# A nanobody against a RelE/StbE family toxin from Leptotrichia wadei

The target is a RelE/StbE family addiction module toxin from Leptotrichia wadei, the toxin half of a bacterial toxin–antitoxin pair.

Target sequence: MKYKVIIREKAEKQLNKLDNSIKLKIMRYIKQNLNETDNPKKFGKALRYNLKGFWRYQVENYRIIAKIEESELFILVVQINKRDKIYI

Starting nanobody: QVQLQESGGGLVQAGGSLRLSCAASGRTFSLKYMGWFRQAPGKEREFVATISLNTGFIYYTDSVKGRFTISRDNAKNTVYLQMNSLKPDDTAVYYCAAADGRITFWFEEDKYNYWGQGTQVTVSS

Computed backbone of the complex, before any changes:
Amino acid sequence: MKYKVIIREKAEKQLNKLDNSIKLKIMRYIKQNLNETDNPKKFGKALRYNLKGFWRYQVENYRIIAKIEESELFILVVQINKRDKIYI
Amino acid sequence: QVQLQESGGGLVQAGGSLRLSCAASGRTFSLKYMGWFRQAPGKEREFVATISLNTGFIYYTDSVKGRFTISRDNAKNTVYLQMNSLKPDDTAVYYCAAADGRITFWFEEDKYNYWGQGTQVTVSS
């Protein structure tokens, strides 16, 4: 079973704020490691508490928050990886 | 179902500017992305720039970043490509493309459903 990545509108707006070079790095990571994968959890970490059921991936100083459903991986948040809270 | 018409191509000297327009007609309410691709003689068609009509997301290929600006008219189904500081390597047929579905890899041409006929841009040295 292969998963298709879908970038949700919030994540797309967050990508829009990023420099072009980091946009490219994030999209390359997604294409190479997440899109059409049969193991979407391989490079991710499961989140806990109020974010249980979501997954985190990391590209440089940025984190990608995703939900894995059926045959799709939804990218919900793309943001700088600091001690800031995650809002989905 | 959707037709795209490019305009604004032409001959310009290196360092000059051109503004391309792409007007969409037909059932345009479903369009999610509009963008530009180009094909130089003997080369594969390559991505130039795209804009999301829903979110305003913009992405440029590296070779045009800082020189080209994609924009849209909110009141019209028209997308523009302002091309400044043109170089001979920018010589190509420029194609407008549009997608009516959500796409993830908006720099890949097979993700776009509708295409214009192209407009020639020639940059002389």

Residues are numbered sequentially along each chain, so the nanobody's numbers follow no antibody scheme. All structures and outcomes here are computed, and none has been measured.

The site is mostly helical. It has a polar side, with target residues E12, N16, N20 and K23, and a greasier patch where M27 and I30 lie near the strand residues V5 and I7. The target's R28, K31 and loop residue N35 border that patch. In the starting model, the nanobody covers the polar side mainly with CDR2 and the adjoining framework, and the greasy patch with CDR3. Each mutant is compared with the parent sequence, meaning the best design up to that point.

## The CDR3 patch and the polar side

The first mutant, N54D/F105L, comes out far behind in the prediction. In the parent sequence, N54 of CDR2 hydrogen-bonds to target E9, while F105 of CDR3 lies against target M27, I30, K31 and N35. The mutant cannot be placed reliably on the toxin. An aspartate beside E9 may be repelled, and leucine offers less surface than a phenyl ring, but the two effects cannot be separated.

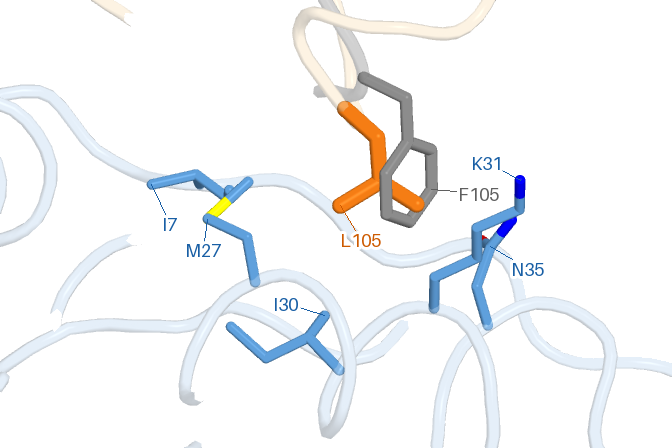
F105L near target I7, M27, I30, K31 and N35, with the old side chain in gray, the new one in orange and target residues in blue. Dashes in these pictures mark polar contacts in a single prediction; the discussion ignores those that don't recur across predictions.

Y33E/S52H ranks far lower than the parent sequence. Y33 in CDR1 and S52 in CDR2 both hydrogen-bond to target E12, and the tyrosine also rests against it. No dependable complex emerges for the mutant. Plausibly the new glutamate repels E12, or histidine is too bulky for the serine's place, or both.

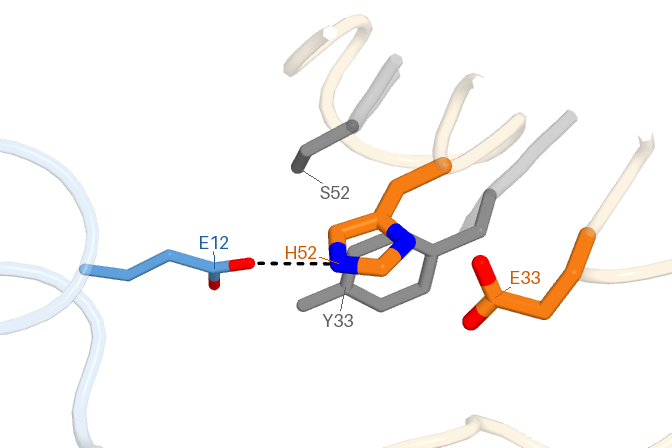
S52H and Y33E with target E12.

With Y59R, in CDR2, the design ranks lower. The tyrosine lies against target N20 and K23, whereas the arginine mutant has no well-defined position on the toxin. A ring suits the aliphatic stem of a lysine, and putting a positive charge so near K23 is probably unfavorable.

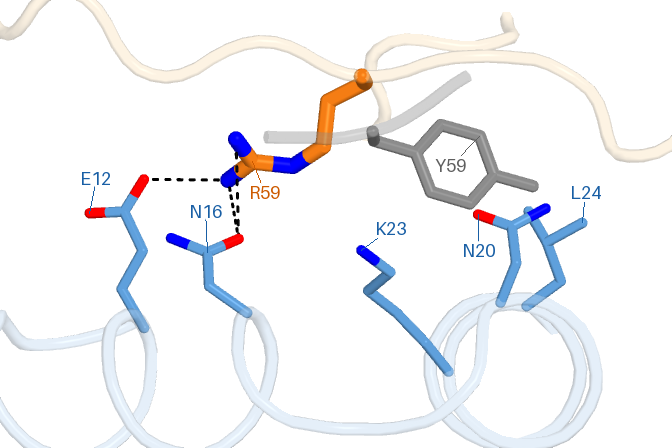
Y59R with target E12, N16, N20, K23 and L24.

The CDR3 swap F105T finishes about level with the parent sequence and is not kept. Threonine retains the contact with target N35 but gives up M27, I30 and K31, and the nanobody shifts. Binder Y59 moves from target N20 and K23 to M27, binder T55 and K65 gain contacts with target E12 and L24 respectively, and the backbone of binder I58 loses its hydrogen bond to target N16. The rearrangement may compensate for the missing ring, so F105 seems less indispensable than its contacts suggest.

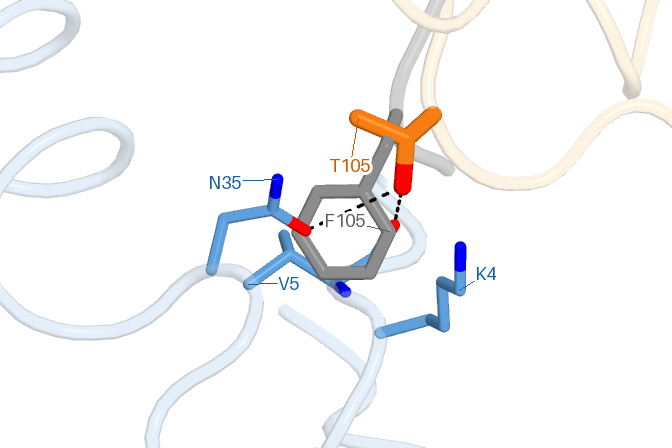
F105T with target K4, V5 and N35, the old binder superimposed on the new pose.

## Position 55 in CDR2

T55I leaves the ranking essentially unchanged, and the parent sequence stays. The threonine touches target E9 and K13 and hydrogen-bonds to E12, while isoleucine makes no persistent contact. Binder F57 trades target L15 and K23 for K13, binder D62 and W106 both reach target L24, and the backbone bond from binder I58 to target N16 goes. The gains and losses appear to cancel.

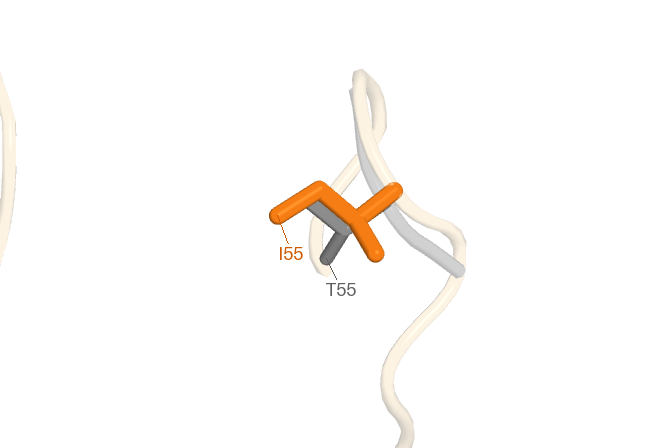
T55I, with the old binder superimposed on the new pose and no target residue near enough to draw.

T55S comes out ahead in the prediction and becomes the parent sequence. Like isoleucine, serine holds none of the threonine's contacts. Elsewhere, binder E108 settles against target K31, binder Y33 loses its hydrogen bond to target E12, and binder F57 leaves target L15 and K23. These contacts do not readily explain the gain. A small polar residue may simply suit this loop better than either beta-branched one.

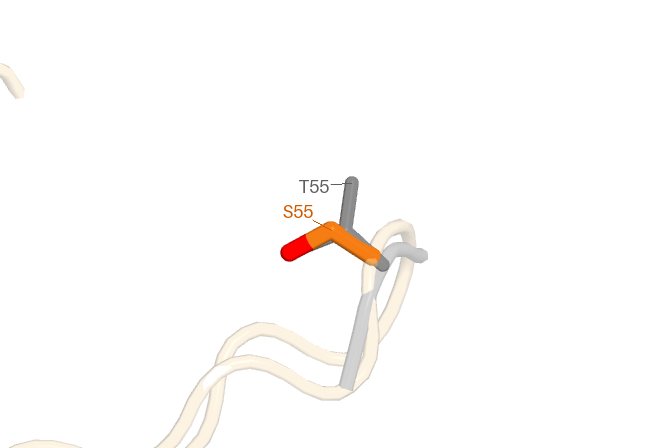
T55S, with the old binder overlaid on the new pose and no target residue within drawing distance.

## The aromatic residues of CDR2 and CDR3

The double swap F57N/F105A ranks far lower. In the parent sequence, F57 of CDR2 now lies along target E12, K13 and N16, and F105 still covers the patch around target M27 and I30. With both rings gone, the model finds no convincing way to dock the nanobody. Since threonine is tolerated at 105 in the starting design, suspicion falls on F57N, although alanine or the combination could be responsible.

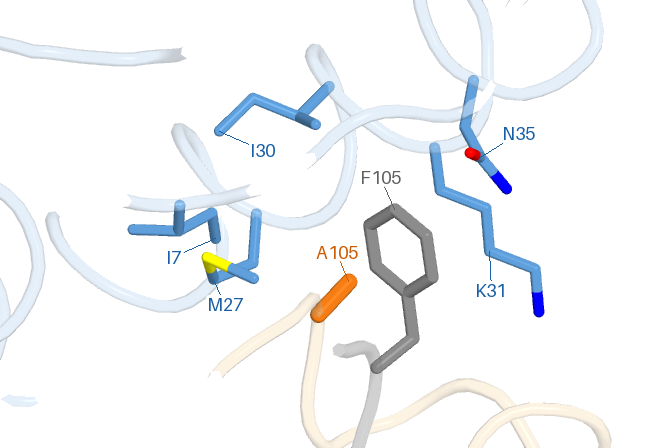
F105A with target I7, M27, I30, K31 and N35.

F107Y, in CDR3, falls behind in the prediction. The phenylalanine of the parent sequence touches target M27 and R28, and tyrosine keeps only M27. Binder T104 gains a hydrogen bond to the backbone of target V5, but binder K111 comes close to the like charge of target K31. The added hydroxyl may force the ring to sit differently, with the lost contact and the repulsion outweighing the new bond.

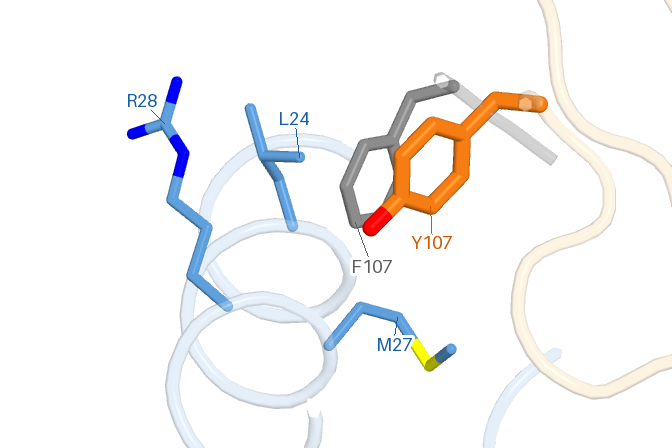
F107Y with target L24, M27 and R28.

Changing CDR2 by F57S/Y59E puts the mutant far behind. F57 normally covers target E12, K13 and N16, while Y59 hydrogen-bonds to N16 and leans on both N16 and K23. The mutant has no trustworthy placement. A glutamate near K23 might look attractive, but any such benefit seems too small to replace the surface the two rings provide.

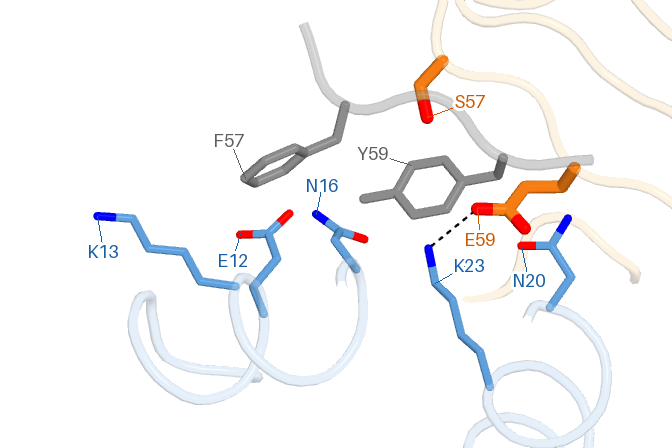
Y59E and F57S with target E12, K13, N16, N20 and K23.

W106F/F107W, which exchanges neighboring rings in CDR3, ranks far lower. Both original residues touch target M27, and F107 also reaches R28. After the exchange, the complex is too uncertain to assign contacts. The loop's composition is unchanged, which suggests that it matters where each ring sits.

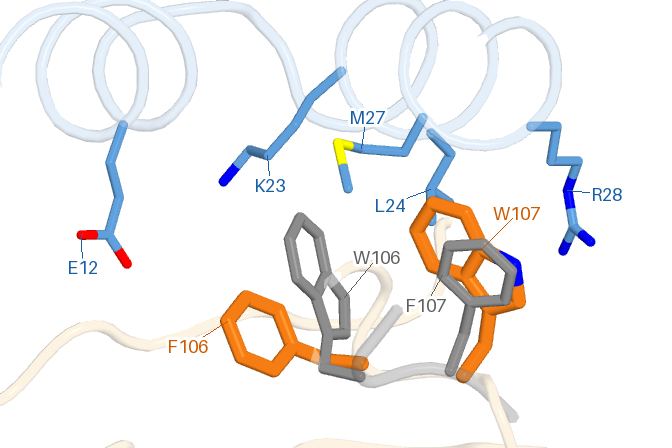
F107W and W106F with target E12, K23, L24, M27 and R28, the mutant superimposed on the earlier design's pose.

F107W alone comes out far behind in the prediction. In place of the phenylalanine's contacts with target M27 and R28, there is again no reliable arrangement. This swap is therefore enough to cause a drop like the previous one, probably because an indole is too large for the space. The effect of W106F by itself remains unknown.

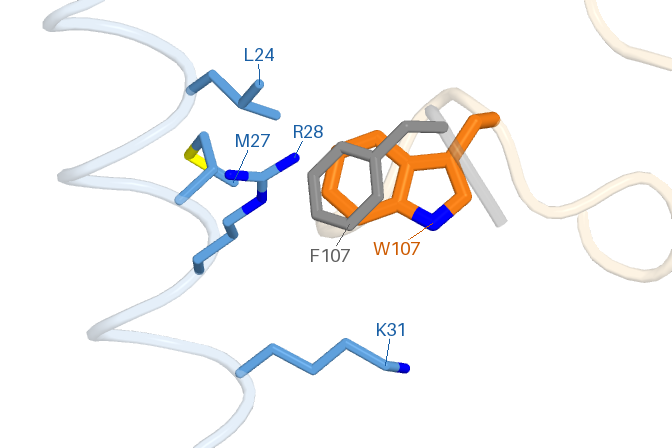
F107W with target L24, M27, R28 and K31.

## Around target K31 and along CDR2

S52N/E108D ranks higher, and both swaps pass into the parent sequence. Position 52 in CDR2 has no lasting target contact at this stage, as either serine or asparagine. In CDR3, D108 keeps the salt bridge that E108 makes with target K31, though it no longer lies against the lysine. A shorter acid might hold the charge pair with less loss of flexibility, or asparagine might steady CDR2, but neither swap can be credited alone.

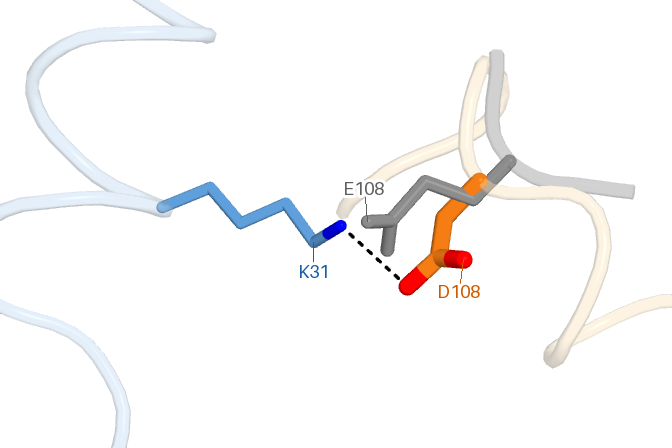
E108D with target K31.

The CDR2 mutant L53W ranks about the same as the parent sequence and is not carried forward. Neither leucine nor tryptophan engages the toxin consistently, so the extra bulk presumably sits clear of the interface.

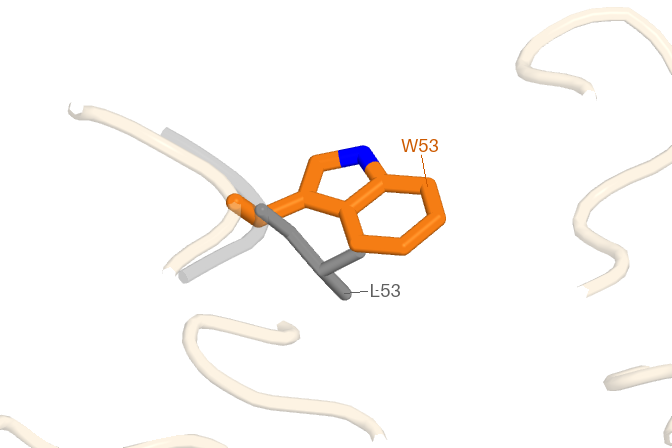
L53W, with no target residue close enough to show.

F107W, now in the parent sequence carrying N52 and D108, ranks far lower. Here F107 touches target K31 as well as M27 and R28, and the tryptophan mutant once more cannot be positioned with confidence. Shortening the neighboring acid apparently makes no room for the larger ring.

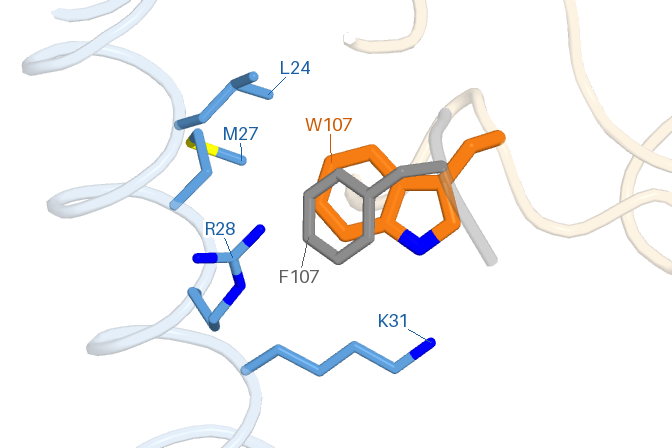
F107W with target L24, M27, R28 and K31.

The prediction puts F57G/F105L far behind. In the parent sequence, F57 rests on target N16, and F105 spans target V5, M27, I30, K31 and N35. The mutant yields no credible complex. Glycine removes a side chain and may loosen CDR2, while leucine may fill the greasy patch less well. F105L never appears alone, so its share of the loss is unresolved.

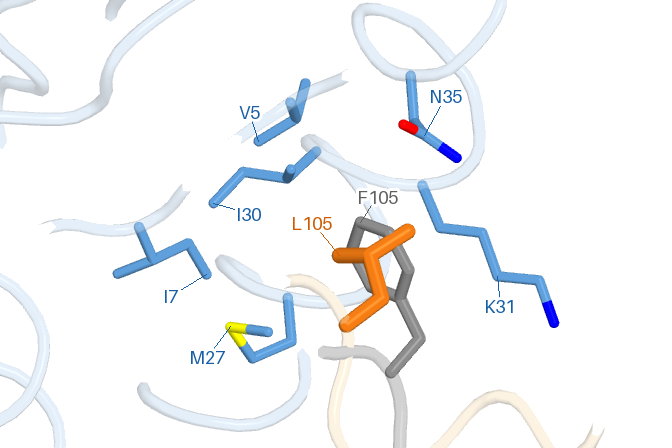
F105L with target V5, I7, M27, I30, K31 and N35.

## Positions 58 and 107

With I58L, in CDR2, the design comes out ahead, and leucine joins the parent sequence. The isoleucine has no regular target contact by now, and leucine only grazes target K23. So slight a contact hardly explains the gain, which may instead reflect how the side chain fits within the nanobody.

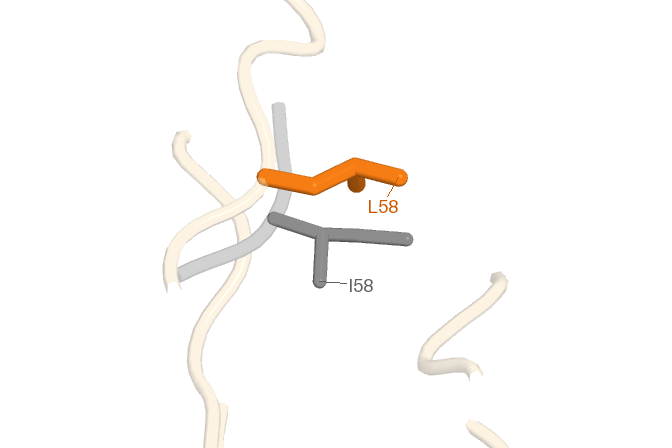
I58L, with no target residue near enough to draw.

L58F ranks lower than the parent sequence. Phenylalanine brushes target K23 as lightly as leucine does, so the contacts do not distinguish them. Leucine outranks both a beta-branched and an aromatic residue here, which hints at a local preference of shape.

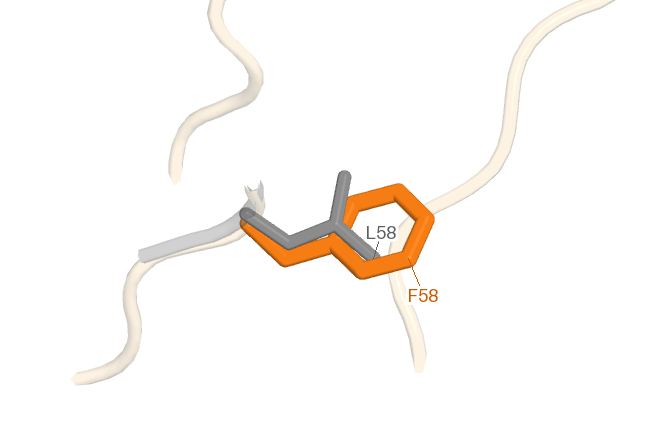
L58F, with no target residue within drawing distance.

In CDR3, F107H lands far behind in the prediction. The phenyl ring lies against target M27, R28 and K31, while the histidine mutant has no secure placement. Histidine is smaller and more polar, and likely a poor partner for methionine and the aliphatic stems of arginine and lysine. Together with tyrosine and tryptophan, it suggests that this spot selects for both size and nonpolar character.

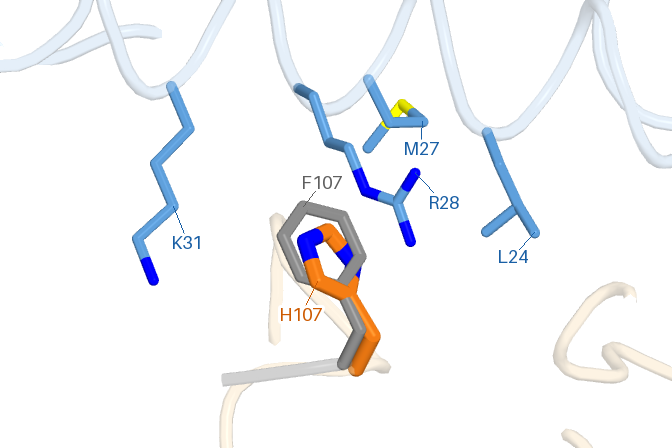
F107H with target L24, M27, R28 and K31.

## The whole interface

The best design overall carries S52N/T55S/I58L/E108D. It ranks far higher than the starting nanobody, and its interface is predicted with moderate confidence.

Final sequence: QVQLQESGGGLVQAGGSLRLSCAASGRTFSLKYMGWFRQAPGKEREFVATINLNSGFLYYTDSVKGRFTISRDNAKNTVYLQMNSLKPDDTAVYYCAAADGRITFWFDEDKYNYWGQGTQVTVSS

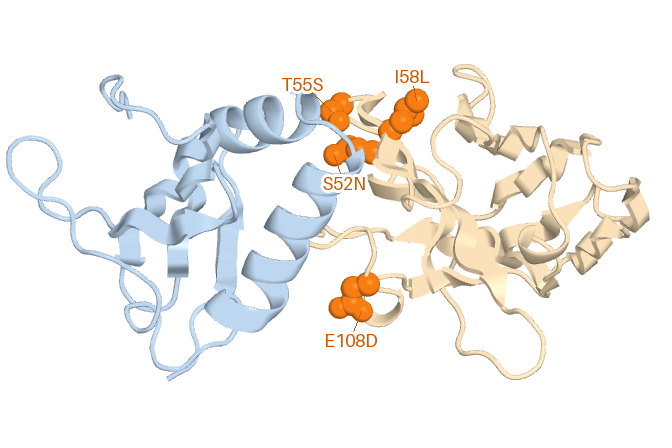
The whole final complex, with the target in pale blue, the binder in pale orange and the side chains that differ from the start as orange spheres.

The predictions favor a binder that covers the patch around target M27 with nonpolar CDR3 side chains and sets an acid beside target K31. In the final model, binder T104 meets target I7, F105 covers M27, I30, K31 and N35, W106 lies against K23 and M27, and D108 forms the salt bridge to K31. The clearest preference is for phenylalanine at binder position 107, against target M27, R28 and K31. Position 105 looks more forgiving, since threonine holds level there with a shifted pose.

On the polar side, the favored design has the rings of binder F57 and Y59 against target N16, with Y59 also hydrogen-bonding to it. The framework extends this surface: the backbone of Y60 bonds to target N20, D62 bonds to target N20 and S21, and K65 rests against N20. Around these contacts, the predictions prefer conservative swaps, namely serine at 55, leucine at 58, and asparagine at 52 together with aspartate at 108. They disfavor other aromatic residues at 107, arginine at 59 and phenylalanine at 58. They also disfavor the paired swaps that remove the F57 ring or put acids near target E9 and E12, although that evidence applies only to the pairs.